Substitutions in a minibinder against a Bacilli N-acetyltransferase domain-containing protein

Target sequence: MIIRPIQSEDNAEIEAVIRDCLIEFGGNREGLAWQDDSLRALSRYYEPEGRAYWVVEKDGRVIGGAGIAPFADSSEVCELQKMYLRQEIRGTGIAAQLLATCLDFAKRHYKQCYLETLQTMEAANRFYRKHGFRKLEVPLAGSEHFACDAWYIMDLHS

Starting binder, 80 residues: MSPALRDLERAVRLLEAGEPPTPELAREFFIYAQDLQFELVEDDQERAQRVRERYERVRERLAGDPVMREAQAEAGRQLR

Folding the sequences together gives this model.
């Protein structure tokens, strides 16, 4: 498996990965994530300075990805975004490699990295704590925290 | 063994055996499947592959079940 920056040629495949994951987990009913304009041309959304997205490639196929963008237009706090993996690579440890790639980029542009998740996702919570994130008691100001109930932040320059 | 893999395998086994989907069992099924992406199960990779294949078959078989559909949507709420 190879982790590499997204290119415009990946847009159709990564859209399919994200939409398949949304369908698997019922996210295709709410309209917001499913109707996100960036999904049609993900490489364009991540072109601006301080944004980046990486794809996971296996046997010439795009099978996952994750990205970094400003949180609430902040120049100091970024957000880990759109981490999606096809089921065939879950449990392989690729999430750790993908996170490390995202954080190496984030360190060059931001002071902190923020993310939201669910308390019931015990492995995700352990994973983020293991990788240097600390749990917050409330969402960071500016959050659109509709469905998430666990929030994490990492200081990128210790 | 990975807790997420163990927990997913238990949920899959119960549904394969014909246990009716309860709201709790259905939620566990989808939550543990998502959570597996954050684990390394290197020593159990063959088992992980078999559990993922069984998960997919169960998910497809029960896709029309209203309890499963509701739990699926709940498990996906973080994807907004």
């Amino acid at each position: 498996m190879i982790i590499r920056p997204i290119q415009s040629e990946d847009n159709a495949e990564i859209e399919a990965v994200i939409r398949d994951c949304l369908i698997e987990f019922g996210g295709n009913r709410e309209g917001l994530a499913w109707q996100d304009d960036s999904l049609r041309a993900l490489s364009r959304y991540y072109e601006p300075e301080g944004r980046a997205y990486w794809v996971v490639e296996k046997d010439g196929r795009v099978i996952g990805g994750a990205g970094i963008a400003p949180f609430a237009d902040s120049s100091e706090v970024c957000e880990l975004q759109k981490m999606y993996l096809r089921q065939e690579i879950r449990g392989t440890g690729i999430a750790a490699q993908l996170l490390a790639t995202c954080l190496d980029f984030a360190k060059r542009h931001y002071k902190q990295c923020y993310l939201e998740t669910l308390q019931t996702m015990e492995a995700a919570n352990r994973f983020y704590r293991k990788h240097g994130f600390r749990k917050l008691e409330v969402p960071l100001a500016g959050s659109e925290h509709f469905a998430c109930d666990a929030w994490y932040i990492m200081d990128l320059h210790s | 063994m990975s807790p997420a893999l163990r927990d997913l395998e238990r949920a899959v086994r119960l549904l394969e055996a014909g246990e009716p989907p309860t709201p709790e069992l259905a939620r566990e099924f989808f939550i543990y499947a998502q959570d597996l992406q954050f684990e390394l199960v290197e020593d159990d990779q063959e088992r992980a592959q078999r559990v993922r294949e069984r998960y997919e078959r169960v998910r497809e078989r029960l896709a029309g079940d209203p309890v499963m559909r509701e739990a699926q949507a709940e498990a996906g709420r973080q994807l907004r």

The site comprised a largely hydrophobic patch around target Phe25, Met121 and Phe127, a loop from Gln87 to Gly93, and the acidic Glu24. Binder helix 2 covered the patch, the following loop and helix 3 met the target loop, and helices 3 and 4 both reached Glu24. All structures and binding changes here were computed predictions, not measurements. Each variant was compared with the incumbent, the best design up to that point.

Leu40Asp replaced a binder loop leucine that lay against target Thr92 and Gly93. Carrying it, the modelled complex appeared far more stable than the start, and the variant became the incumbent. Asp40 kept both contacts, and binder Arg80 gained a hydrogen bond to target His145. An acid may suit the neighborhood of target Arg126, though the local contacts did not explain the gain.

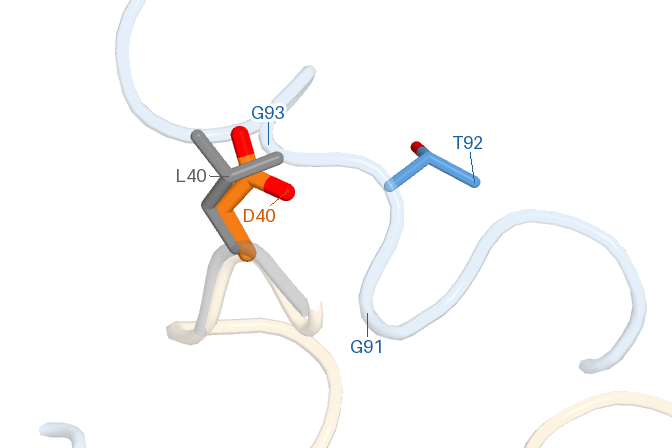
Leu40Asp beside target Gly91, Thr92 and Gly93, with the old side chain gray, the new one orange and target residues blue. The close-ups each come from a single predicted structure, whose polar contacts are dashed; a bond that most other predictions lack is treated as absent in the text.

Gln34Pro altered a helix 2 residue resting on target Phe25. The variant was predicted to bind far more weakly than the incumbent and was dropped. It could not be placed reliably on the target. Proline lacks a backbone amide hydrogen and probably distorted this central helix.

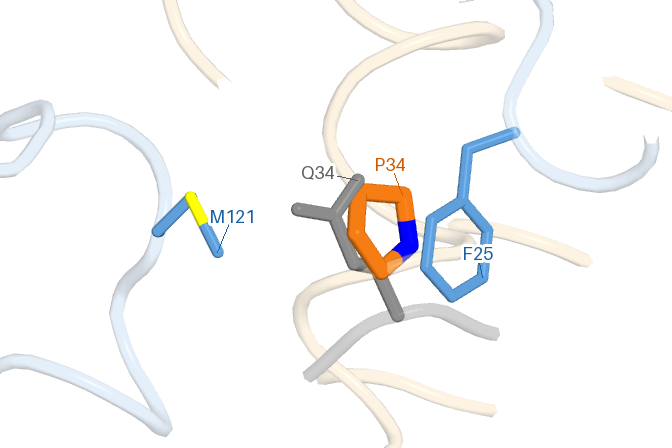
Gln34Pro with target Phe25 and Met121.

Asp40Lys and Arg59Met changed the aspartate beside target Thr92 and Gly93 and a helix 3 arginine against target Glu24. With both applied, predicted binding fell sharply, and neither was kept. The local contacts persisted, but binder Arg80 lost its bond to target His145. Reversing the charge at 40 or removing the positive partner of Glu24 could each have been responsible.

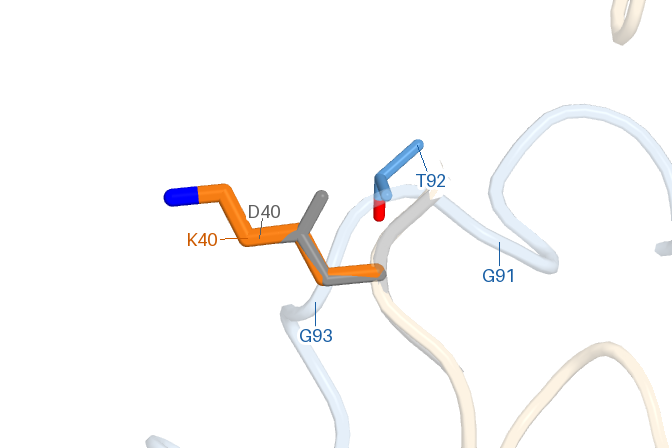
Asp40Lys with target Gly91, Thr92 and Gly93.

Arg80Phe replaced the binder's terminal residue, which formed a salt bridge with target Glu79 and hydrogen bonds with Tyr84 and His145. With phenylalanine there, the computed complex looked much less stable than the incumbent. The ring touched His145 but made none of those polar bonds, and added packing elsewhere apparently could not compensate.

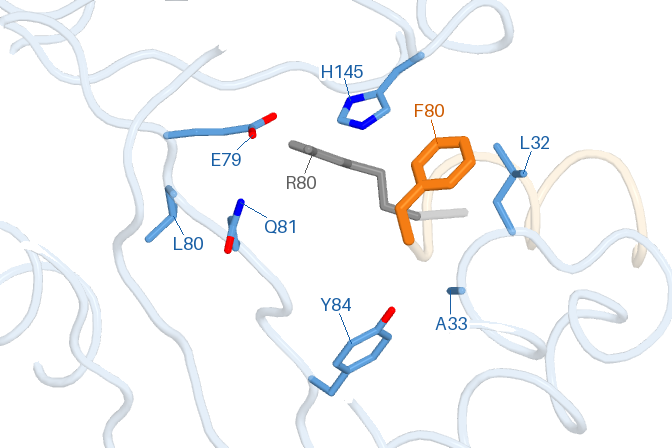
Arg80Phe among target residues including Glu79, Tyr84 and His145.

Arg59Lys shortened the basic side chain lying against target Glu24. This variant was expected to bind more weakly than the incumbent. Lys59 scarcely reached the glutamate, and binder Leu36 and Arg52 lost contacts with the target loop. Since the charge was conserved, arginine's reach and flat guanidinium group probably mattered.

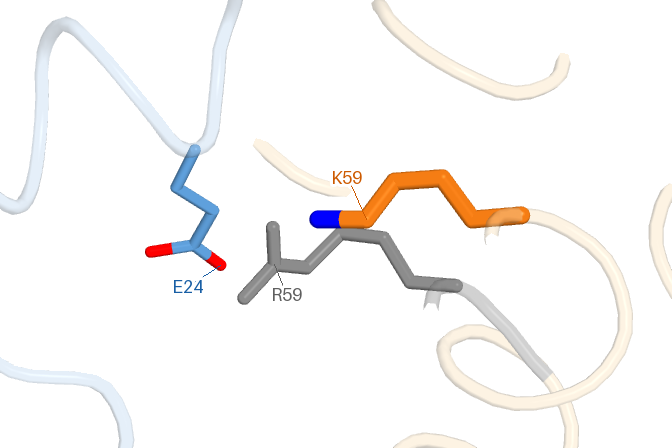
Arg59Lys with target Glu24.

Leu36Ile and Gln37Asp changed neighbors in helix 2. Both touched target Arg90, and Leu36 also met Gly91, sharing a backbone hydrogen bond with it. When the pair was introduced, predicted binding dropped steeply. No dependable bound arrangement emerged. Branched isoleucine and short, charged aspartate are poorer helix formers than the residues they replaced, so either may have unsettled the helix end.

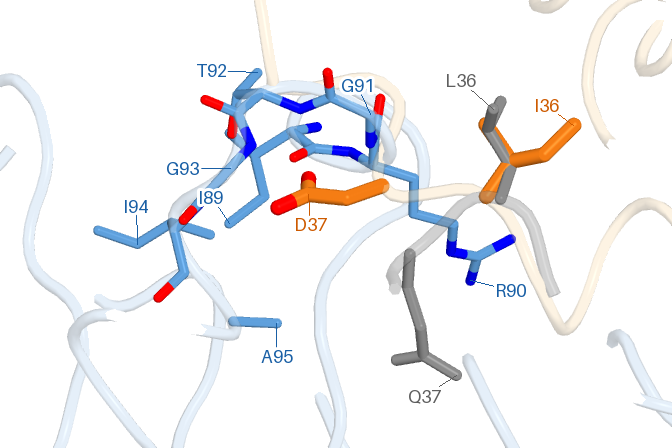
Leu36Ile and Gln37Asp laid onto the incumbent's pose, beside target Ile89 through Ala95.

Gln45Tyr replaced a helix 3 glutamine that hydrogen-bonded to the backbone of target Gly91. Carrying tyrosine, the modelled complex appeared less stable than the incumbent. Tyr45 found no lasting partner, and binder Leu36 and Glu39 lost contacts along the same target loop. The ring probably could not reproduce the amide's bonding geometry.

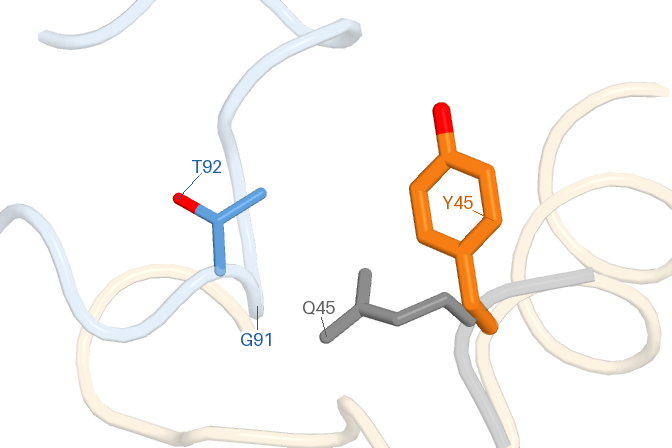
Gln45Tyr with target Gly91 and Thr92.

Asp40Val and Tyr55His changed the residue against target Thr92 and Gly93 and a helix 3 tyrosine hydrogen-bonded to target Glu24. Weaker binding than the incumbent's was predicted. Val40 shifted onto target Gly91, His55 only grazed Glu24, and binder Leu36 lost its hold on the target loop. Histidine may have been too short, but its effect could not be separated from the loss of the acid.

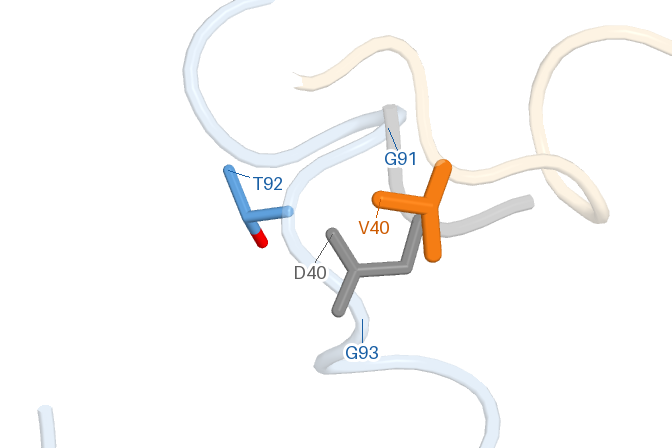
Asp40Val with target Gly91, Thr92 and Gly93.

Arg59Lys, opposite target Glu24, was paired with Gln78Glu, at a tail position touching target Leu118 and Ala147. With these applied, computed binding went far down. Lys59 again hardly met Glu24, Glu78 retained only Leu118, and binder Arg80 lost its salt bridge to target Glu79. The drop exceeded that for Arg59Lys alone, suggesting that an acid at 78 was unwelcome beside nonpolar residues.

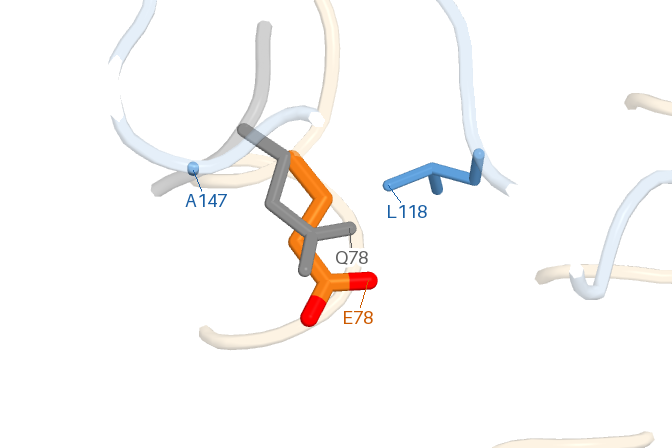
Gln78Glu with target Leu118 and Ala147.

Gln45Ser put a small polar residue in place of the glutamine bonded to target Gly91. The modelled complex appeared less stable than the incumbent. Ser45 made no consistent target contact, and binder Arg52 and Arg80 each lost a hydrogen bond. Together with the tyrosine result, this suggested that the position needed glutamine's length and amide.

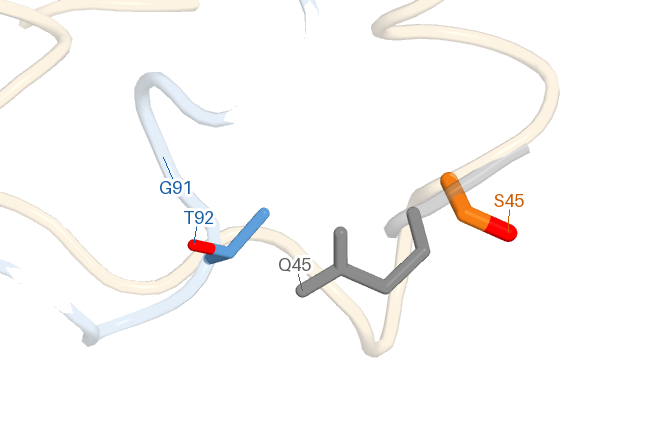
Gln45Ser with target Gly91 and Thr92.

Arg52Leu and Glu56Asn both lay in helix 3, where Arg52 bonded to the backbone of target Gln87, Glu88 and Arg90, and Glu56 sat near the like-charged target Glu24. The variant was predicted to bind more strongly and became the incumbent. Leu52 simply rested against Gln87, Asn56 hydrogen-bonded to it, and helix 2 gained contacts with target Phe25, Leu85 and Arg90. Relief of charge repulsion may have outweighed the lost bonds, although neither substitution was tested alone.

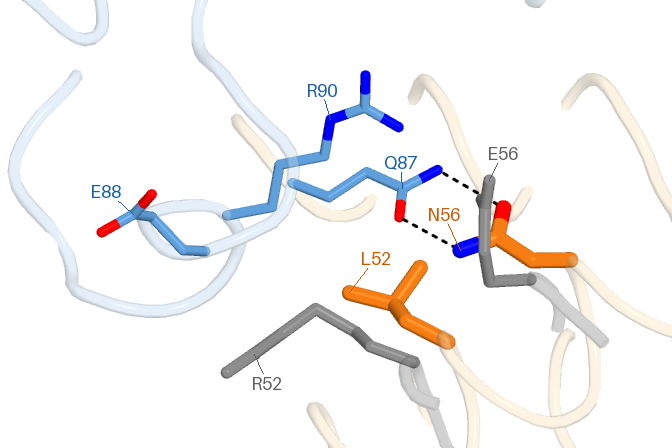
Arg52Leu and Glu56Asn with target Gln87, Glu88 and Arg90.

Glu39Asp shortened a loop residue that touched target Ala123, formed a salt bridge with Arg126 and shared a backbone bond with Gly93. It came with Gly76Arg in helix 4, where the glycine just brushed target Phe25. With both in place, predicted binding fell far below the incumbent's. Asp39 kept the salt bridge but lost the Gly93 bond, while Arg76 met target Gly26. A displaced loop or the new bulk at 76 could have been the cause.

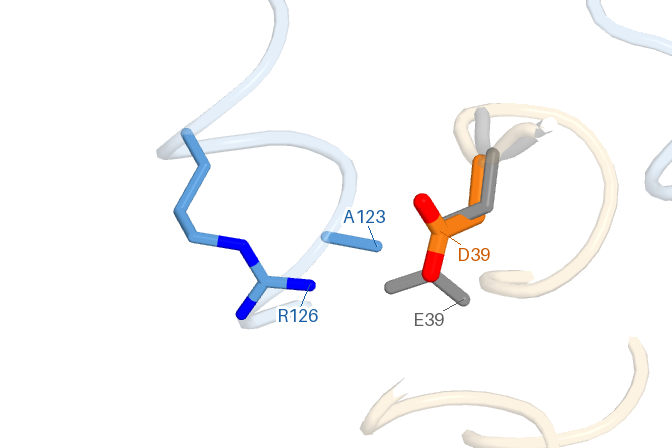
Glu39Asp with target Ala123 and Arg126.

Glu74Gln neutralized a helix 4 residue in marginal contact with target Leu118. Carrying it, the computed complex appeared about as stable as the incumbent, which was retained. Gln74 remained just as peripheral, which probably explained why its charge mattered little.

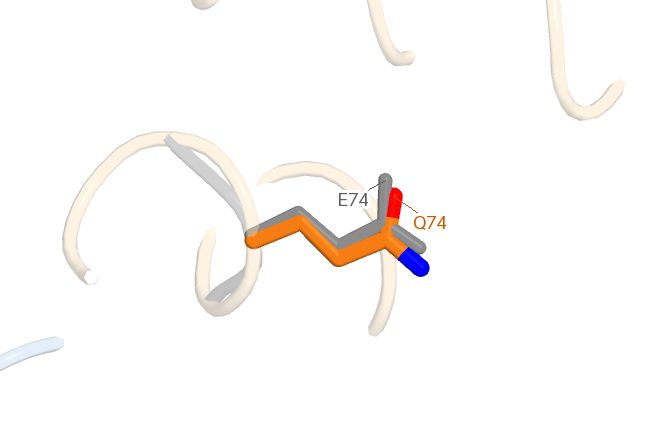
Glu74Gln, with no target residue near enough to be drawn.

Leu52Tyr enlarged the helix 3 residue lying on target Gln87. This variant was expected to bind more strongly than the incumbent and replaced it. Tyr52 spanned target Gln87 and Arg90, while binder Gln72 and Arg77 gained bonds to the target backbone. The broad ring likely covered the loop more fully than leucine had.

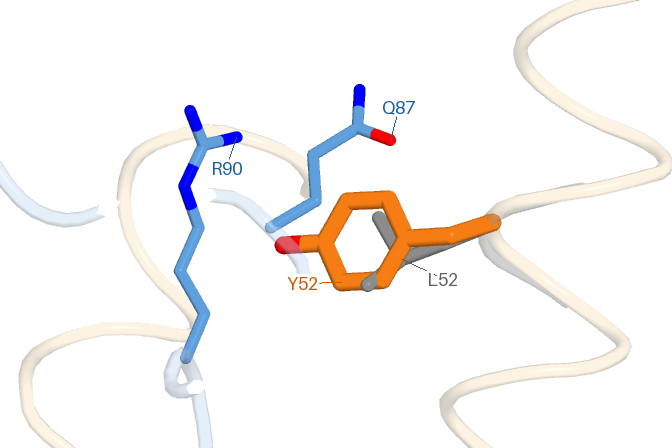
Leu52Tyr with target Gln87 and Arg90.

Val41Arg and Gln45Lys changed two residues hydrogen-bonded to the backbone of target Gly91, with Gln45 also touching Thr92. When both were applied, modelled binding declined greatly. Arg41 hardly contacted Gly91 and Lys45 kept only Thr92. Losing both bonds probably loosened the grip on this loop, though the share of each substitution was unknown.

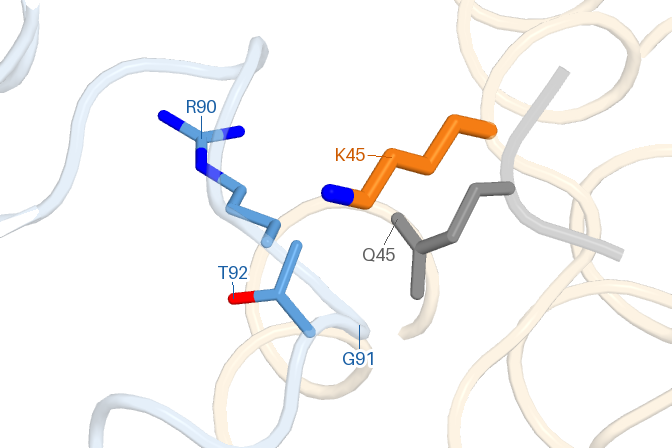
Gln45Lys with target Arg90, Gly91 and Thr92.

Leu36Tyr and Arg77Met changed the helix 2 leucine on target Gly91 and a helix 4 arginine that touched target Leu118 and bonded to the Ala147 backbone. With this pair, the predicted complex appeared less stable than the incumbent. Tyr36 kept Gly91 and added target Arg90, but Met77 retained only packing against Ala147, and binder Glu39 lost its bond to target Gly93. Those losses may have outweighed the added contacts.

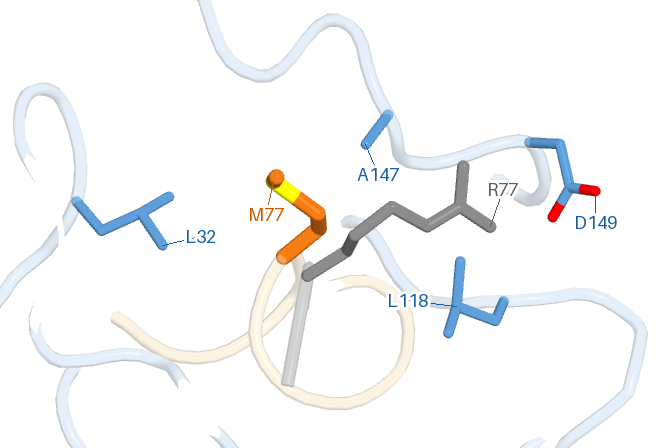
Arg77Met with target Leu32, Leu118, Ala147 and Asp149.

The best design overall carried Leu40Asp, Arg52Tyr and Glu56Asn, and was predicted to bind far more strongly than the start.

Final binder sequence: MSPALRDLERAVRLLEAGEPPTPELAREFFIYAQDLQFEDVEDDQERAQRVYERYNRVRERLAGDPVMREAQAEAGRQLR

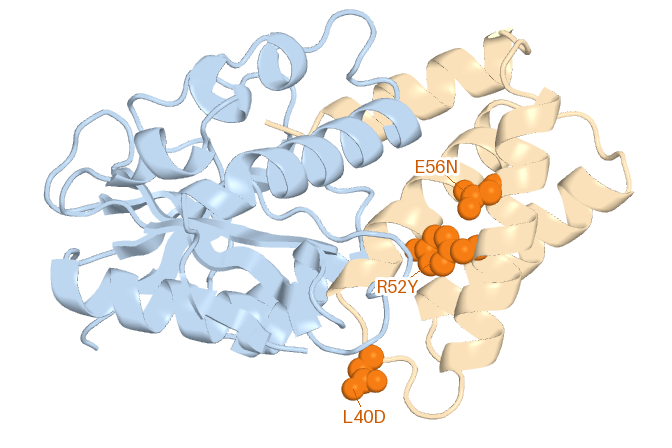
The whole final complex, with the target pale blue, the binder pale orange and side chains that differ from the start as orange spheres.

Overall, the predictions favored an intact helix 2, with binder Gln34 on target Phe25, Phe38 in the hydrophobic patch and Asp35 bonded to the backbone of target Glu122 to Ala124, although positions 35 and 38 were never varied. Along the target loop they favored aspartate at binder position 40, glutamine at 45 and an aromatic ring at 52, with the backbone bonds from Leu36, Glu39 and Val41 preserved. Near target Glu24 they favored a long, basic arginine at 59 and, on evidence from paired substitutions only, tyrosine at 55 and a neutral amide at 56. At the tail they favored Arg80 for its polar bonds and a neutral residue at 78. They disfavored proline in helix 2, and most variants that gave up hydrogen bonds to target Gly91 or Gly93 had no other contact that made up the loss.